# Mutating a minibinder against ribosomal RNA large subunit methyltransferase H

The target was bacterial ribosomal RNA large subunit methyltransferase H.

Target sequence: MARFSVWTVGRSRTGWANEAVEDYTRRLRRYGGIEEHSVRPERFRGDVEVVRRAEAERLLAAGARAQLVALDERGETLSTEAFARLVDEGRRAGRLAFALGGPYGHGAALRASAWRTVRLSELVLNHEVARVLLYEQLYRAMTLLEGVPYHH

Starting binder sequence: MALEKLKKAEELLKEIESFIEENKDKMSDALLEKAEELLEGLKQLIEVLKEYIKNDGDLEGFLDHIYRFFKSQLKKYKKEFKEEEEEEEEKQ

Here is the predicted structure of the unmutated complex.
Amino acid sequence: MARFSVWTVGRSRTGWANEAVEDYTRRLRRYGGIEEHSVRPERFRGDVEVVRRAEAERLLAAGARAQLVALDERGETLSTEAFARLVDEGRRAGRLAFALGGPYGHGAALRASAWRTVRLSELVLNHEVARVLLYEQLYRAMTLLEGVPYHH
Amino acid sequence: MALEKLKKAEELLKEIESFIEENKDKMSDALLEKAEELLEGLKQLIEVLKEYIKNDGDLEGFLDHIYRFFKSQLKKYKKEFKEEEEEEEEKQ
């Protein structure tokens, strides 16, 4: 069973991003492994809160729970070292899960259930860039925690 | 060293831009979409790398990964474009 999981809304069709994620997934195997899962997106019919609520419910029901880190623009921006400490703390309590929201962001129920809410960059990033950046930052965190130089 | 590698990533960005601009009228819609996604992805990652360099210092490993990865993707798309051109020439 993998130490880490990433939960997305919808499946990626972006080839470069999927290949990058596959590369990081291979690199993370030595640190307990990582699995990626998706939940079905909700169709927008004019009310953003309906989408946010439905997607939050699907993420929580699918098992994105205890020791959940929500990736959200309203989250705390952490230094690389602080993010590594967060990862270390979270993995000691059990499996660590990361949730990437859909295009409208996370609903209140998911944010209320999250152990931490984190922002990876001060920039507004497209979804696929944010996804790849999460894998990179997790890999970097693990190299720091295990004392392995990232240079290679 | 990080500054030199960042400059190489920016040169690669220009290489992707040139590939698209020079060939967009001959590319399939599918290939053009993939190339434009690649361009947007690298643009955003370069800006993230600039942010991180200001705040965190040594990102040479991350820069190396980004450069090699995007260079490889561009090479794949250039090959795909050549195959599309050859197919069109055979029809004539």

All structures and changes in binding were computed, not measured.

## 1. Arginine in place of Tyr52

In terms of predicted binding, arginine in place of Tyr52 made the binder far superior to the starting design, and this variant became the incumbent. From helix 2, the tyrosine had hydrogen-bonded to the backbone of target Leu120 and rested against target Gln137. Arginine kept the Gln137 contact and exchanged the hydrogen bond for a salt bridge with target Glu136. A positive charge suits that acidic neighbour, although the gain may equally have come from removing an ill-fitting tyrosine.

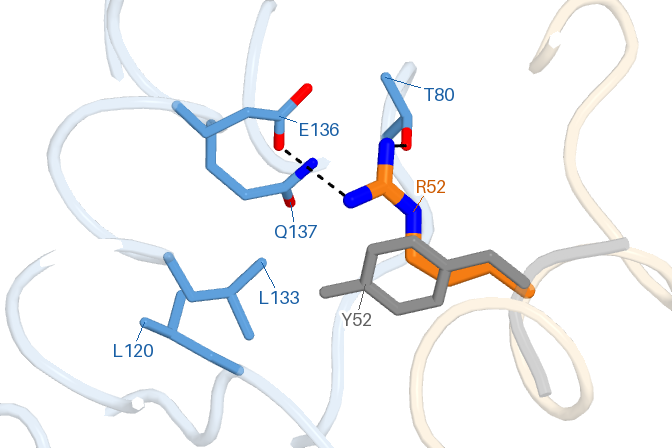
Arginine (orange) in place of Tyr52 (gray), with target Thr80, Leu120, Leu133, Glu136 and Gln137 in blue. Only one of the repeated predictions is pictured each time, with dashes for its possible hydrogen bonds; the text counts only contacts that most of the models share.

## 2. Histidine in place of Gly61

With histidine in place of Gly61, the modelled interaction lost much of its strength, and the incumbent stayed. The glycine, in helix 3, had only grazed target Tyr150 and His151, whereas histidine packed against both. Added contact can mean crowding, and the absence of a side chain probably let this stretch of the target lie close to the helix.

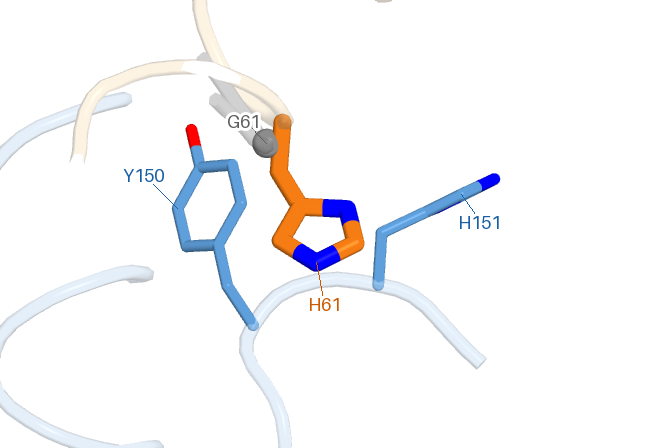
Histidine in place of Gly61, with target Tyr150 and His151.

## 3. Leucine in place of Phe70

The model suggested that leucine in place of Phe70 left affinity far lower than before, so the mutation was dropped. The helix 3 phenylalanine had lain against target Trp16, while leucine found no lasting partner. Binder Arg52 also traded its salt bridge to target Glu136 for a hydrogen bond to target Gln137. Leucine, though hydrophobic, apparently lacked the reach and flat surface needed to meet the indole.

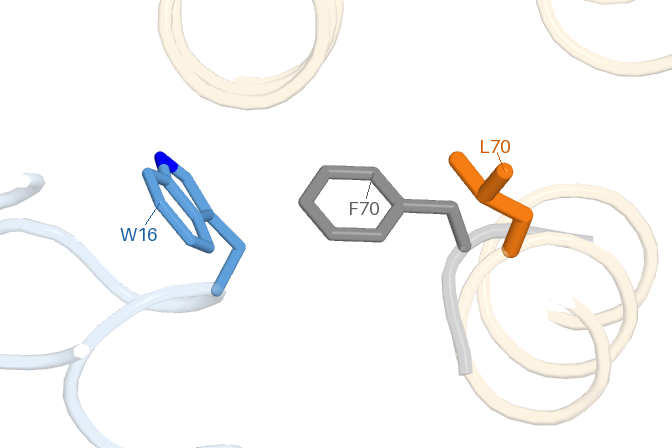
Leucine in place of Phe70, with target Trp16.

## 4. Glutamate in place of Gly57

The binder was next given glutamate in place of Gly57. Its predicted grip tightened, and the variant became the incumbent. This loop glycine had made no persistent contact, but glutamate hydrogen-bonded to target Thr80, while binder Asp56 lost its own bond to that residue. The longer side chain may have offered the threonine a better-placed acceptor.

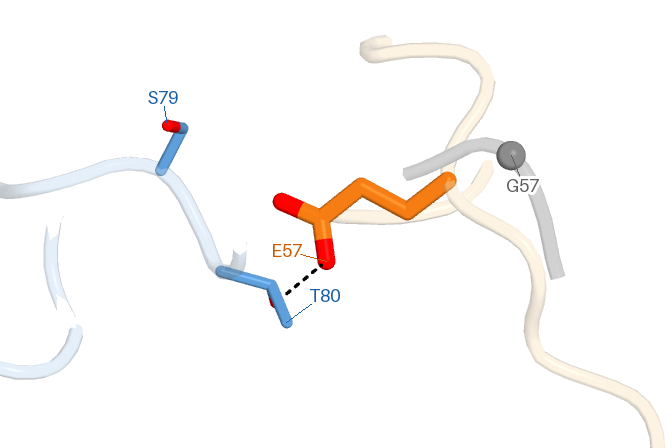
Glutamate in place of Gly57, with target Ser79 and Thr80.

## 5. Threonine in place of Gly61

Threonine in place of Gly61 made the binder far inferior to the incumbent in computed binding, and was not kept. Where glycine had brushed target Tyr150 and His152, threonine pressed on Tyr150 and His151. Since a modest side chain had now fared badly as well as a bulky one, the likeliest reading was that there was very little room here.

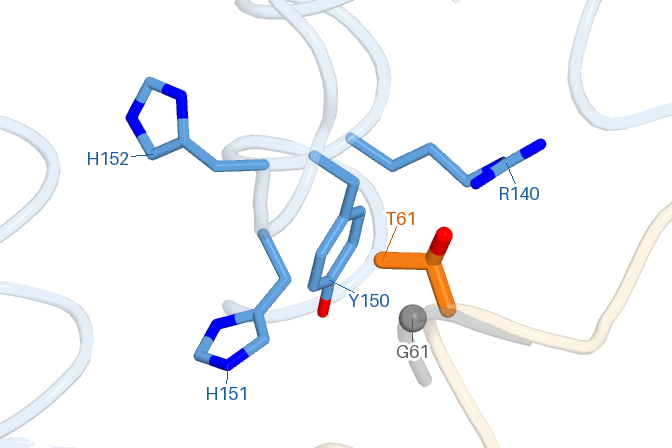
Threonine in place of Gly61, with target Arg140, Tyr150, His151 and His152.

## 6. Glutamine in place of Glu37

The variant with glutamine in place of Glu37 kept about the predicted binding strength of the incumbent, without replacing it. At this helix 2 position, both residues leaned on target Thr14 and made a backbone hydrogen bond to target Trp16. Glutamine preserves shape while removing charge, so the charge seemed to matter little.

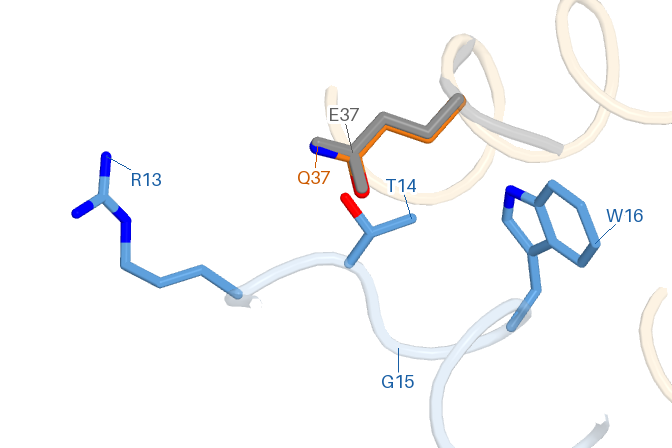
Glutamine in place of Glu37, with target Arg13, Thr14, Gly15 and Trp16.

## 7. Isoleucine in place of Gly41

Isoleucine in place of Gly41 left modelled affinity much lower, and glycine was retained. That glycine, in helix 2, had lightly touched target Trp16 and Val129. Isoleucine packed against target Trp16 and Asn126, and binder Gln44 gained a hydrogen bond to the backbone of target Val124. However, binder Glu37, Leu38 and His65 lost their packing with target Thr14, Trp16 and Tyr24, respectively. Such scattered losses suggested that the branched side chain had wedged the surfaces apart.

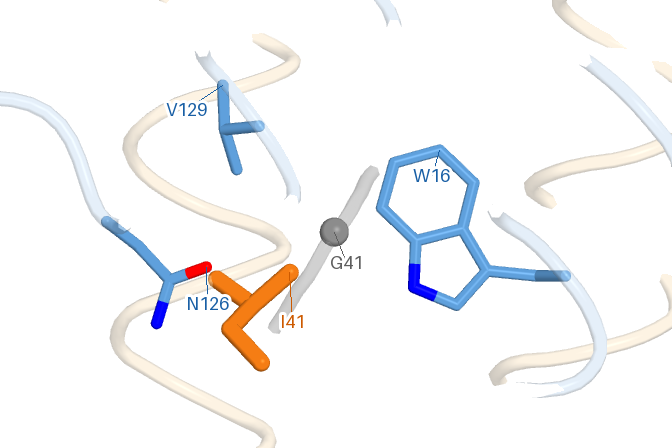
Isoleucine in place of Gly41, with target Trp16, Asn126 and Val129.

## 8. Phenylalanine in place of Arg52

Phenylalanine was put in place of Arg52. The expected hold on the target stayed much as it was, and arginine was carried forward. Phenylalanine gave up the salt bridge to target Glu136, remained against target Gln137 and added packing with target Leu133. Nonpolar contact could apparently stand in for the charge pair, which hinted that the original tyrosine's drawback had been its hydroxyl.

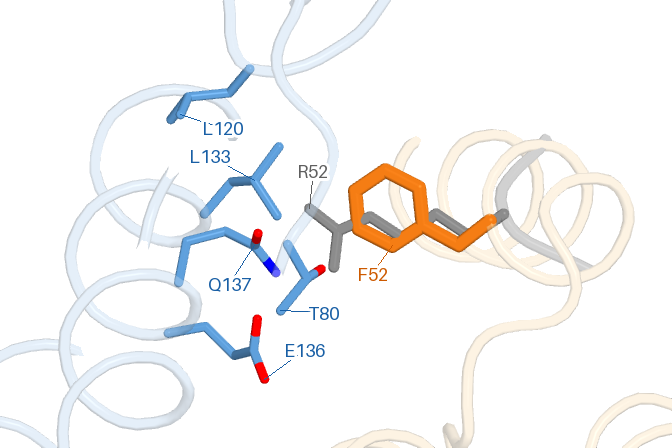
Phenylalanine in place of Arg52, with target Leu120, Leu133, Glu136 and Gln137.

## 9. Threonine in place of Glu37

For binding the target, threonine in place of Glu37 was predicted to be inferior to the incumbent, and was set aside. The backbone hydrogen bond to target Trp16 survived and binder Arg52 gained a bond to target Gln137, but the packing against target Thr14 disappeared. Given that glutamine had been tolerated, threonine was probably too short, and its beta branching may also have suited the helix less well.

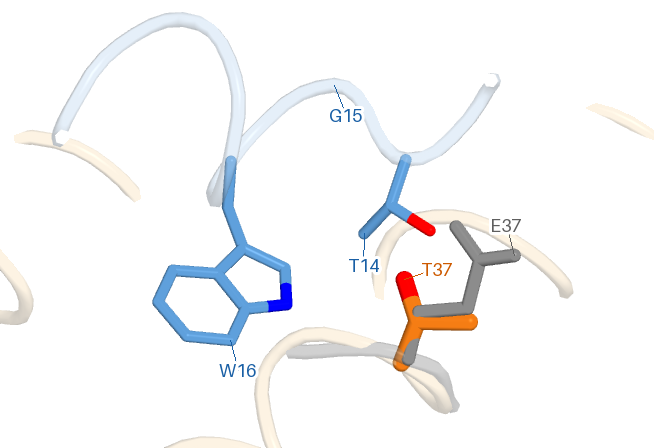
Threonine in place of Glu37, with target Thr14, Gly15 and Trp16.

## 10. Phenylalanine in place of Tyr77

With phenylalanine in place of Tyr77, the computed interaction roughly held its strength, and the incumbent stood. The helix 3 tyrosine had only skimmed target Trp16, and phenylalanine made no sustained contact, while binder Arg52 picked up a hydrogen bond to target Gln137. The hydroxyl appeared dispensable at this peripheral position.

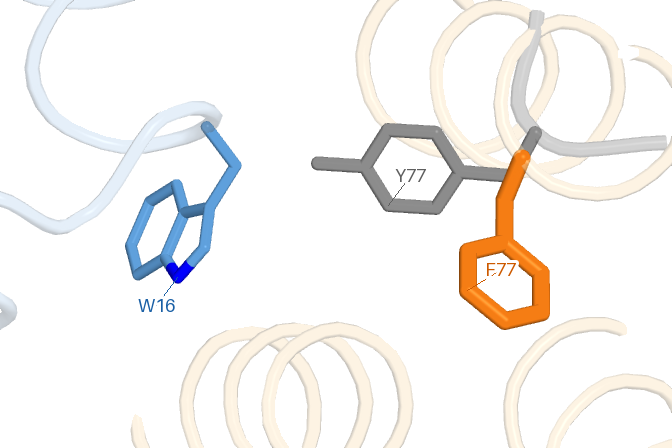
Phenylalanine in place of Tyr77, with target Trp16.

## 11. Tyrosine in place of Phe62

The model suggested that tyrosine in place of Phe62 left affinity about where it was, so it was not adopted. From helix 3, phenylalanine had contacted target Leu133, Glu136 and Tyr150. Tyrosine lost Leu133 but kept the others, which was seemingly enough.

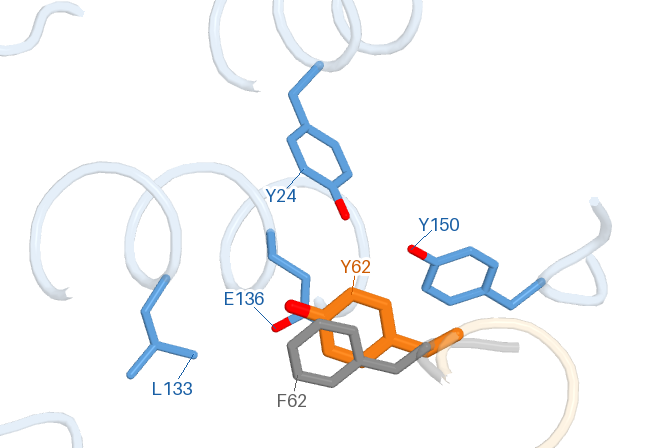
Tyrosine in place of Phe62, with target Tyr24, Leu133, Glu136 and Tyr150.

## 12. Methionine in place of Phe62

The binder then received methionine in place of Phe62. Its predicted grip was essentially unchanged, and phenylalanine stayed. Like tyrosine, methionine lay against target Glu136 and Tyr150 and let go of Leu133. The site therefore seemed to accept sizeable side chains with or without a ring.

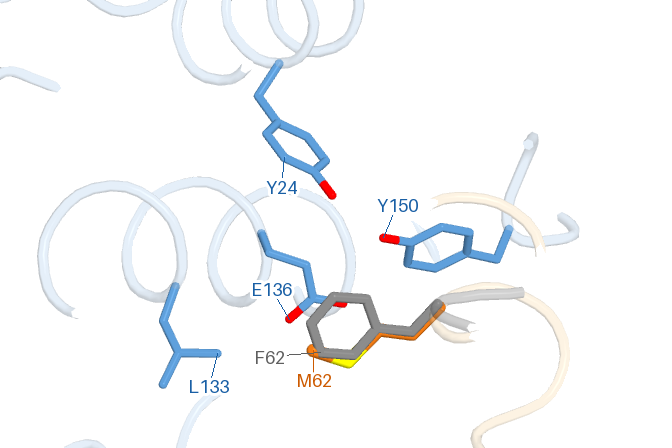
Methionine in place of Phe62, with target Tyr24, Leu133, Glu136 and Tyr150.

## 13. Serine in place of Gln44

In modelled binding, serine in place of Gln44 fell far below the incumbent and was discarded. Glutamine had stretched from helix 2 across target Leu125, Asn126 and Val129, hydrogen-bonding to the Asn126 backbone. Serine kept only the Val129 contact, and binder Glu37 came away from target Thr14. Polarity alone was presumably insufficient without the length to reach the target's loop.

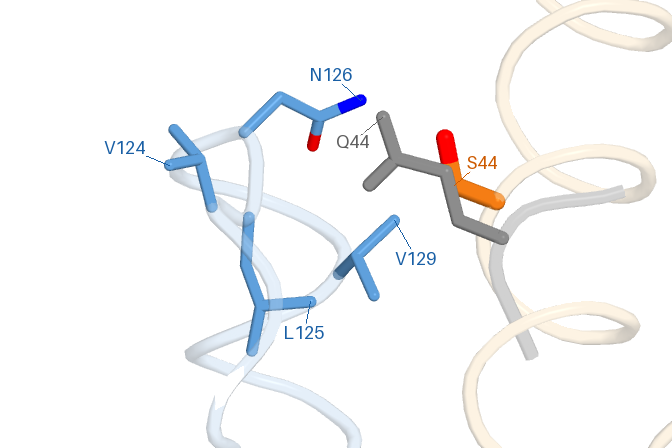
Serine in place of Gln44, with target Val124, Leu125, Asn126 and Val129.

## 14. Methionine in place of Arg68

The variant with methionine in place of Arg68 roughly matched the incumbent's predicted binding strength and was not taken forward. The helix 3 arginine had made glancing contact with target His152. Methionine settled against that histidine, and binder Arg52 gained a hydrogen bond to target Gln137. Packing on the target's last residue may have been worth little because chain ends are often mobile.

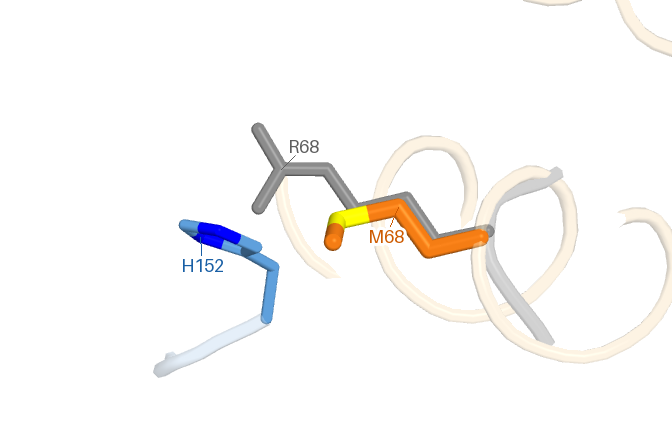
Methionine in place of Arg68, with target His152.

## 15. Alanine in place of Asp58

Alanine in place of Asp58 left computed affinity far lower than before, so aspartate remained. This loop residue had formed a salt bridge with target Arg140, whereas alanine offered it only a backbone hydrogen bond. Binder His65 also lost its hydrogen bond to target Arg27. Losing the charge pair was the likely cause, though aspartate may also have helped shape the loop.

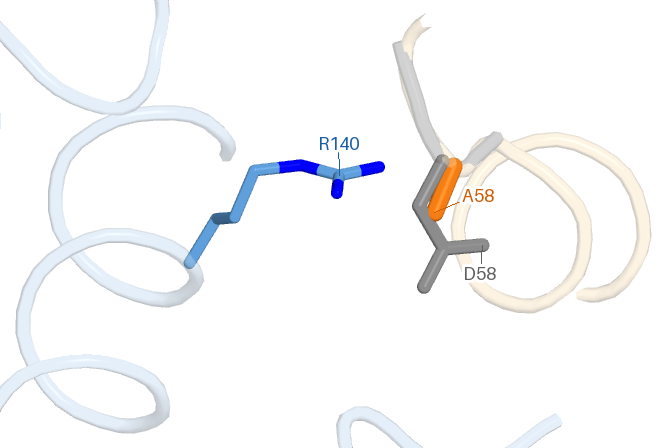
Alanine in place of Asp58, with target Arg140.

## 16. Tryptophan in place of His65

The binder was altered by putting tryptophan in place of His65. Its modelled grip tightened, making this variant the incumbent. The helix 3 histidine had hydrogen-bonded to target Asp23, Tyr24 and Arg27 and packed against target Tyr24 and Tyr150. Tryptophan kept just the Asp23 bond and the Tyr24 packing, and extended onto target Ala20. Laying a broad indole on the target's helix plausibly outweighed the lost hydrogen bonds, for which water competes.

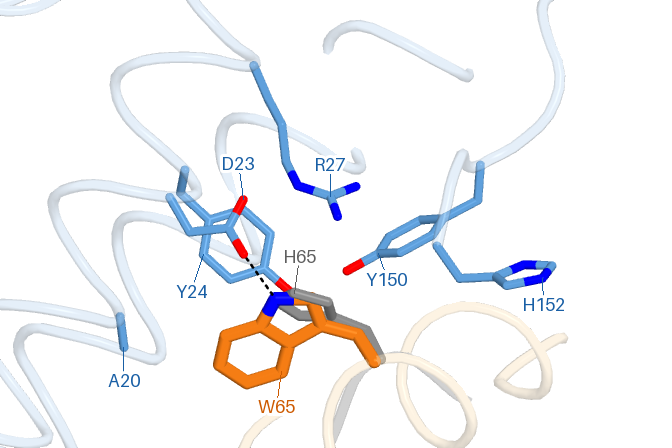
Tryptophan in place of His65, with target Ala20, Asp23, Tyr24, Arg27 and Tyr150.

## The final design and what the target wants

The best design combined Arg52, Glu57 and Trp65. It was predicted to bind far better than the starting design, with a confidently modelled interface.

Final binder sequence: MALEKLKKAEELLKEIESFIEENKDKMSDALLEKAEELLEGLKQLIEVLKERIKNDEDLEGFLDWIYRFFKSQLKKYKKEFKEEEEEEEEKQ

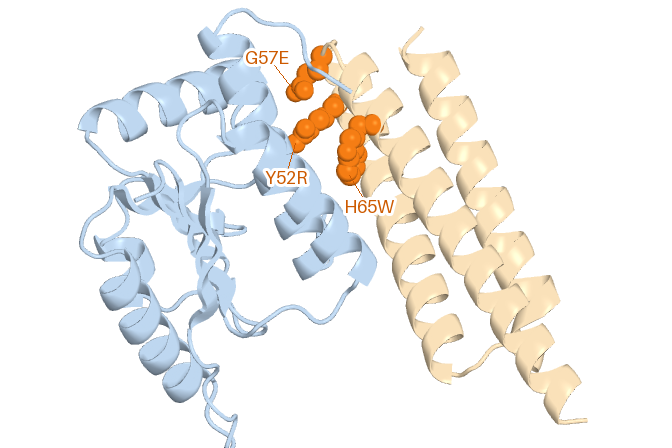
The final complex, with the target pale blue, the binder pale orange and the mutated side chains as orange spheres.

The predictions favored a hydrophobic face, with binder Leu38, Leu45, Phe69 and Phe70 around target Trp16, and binder Val48 on target Leu125 and Leu133. Of these, only Phe70 was mutated, and its ring was much preferred to leucine. They also favored tryptophan at binder position 65, against target Ala20 and Tyr24, and arginine or phenylalanine over tyrosine at 52.

Among polar positions, the predictions favored long side chains: glutamine at 44 to reach the backbone of target Asn126, glutamate at 57 for target Thr80, and glutamate or glutamine at 37 beside target Thr14. Aspartate was preferred at 58, facing target Arg140, although the final model showed only a backbone hydrogen bond there. Binder positions 62, 68 and 77 tolerated the mutations tried. The changes to avoid, by these predictions, were shrinking the side chains at 37, 44, 58 or 70 and adding bulk at Gly41 or Gly61, where the target seemed to need room to approach.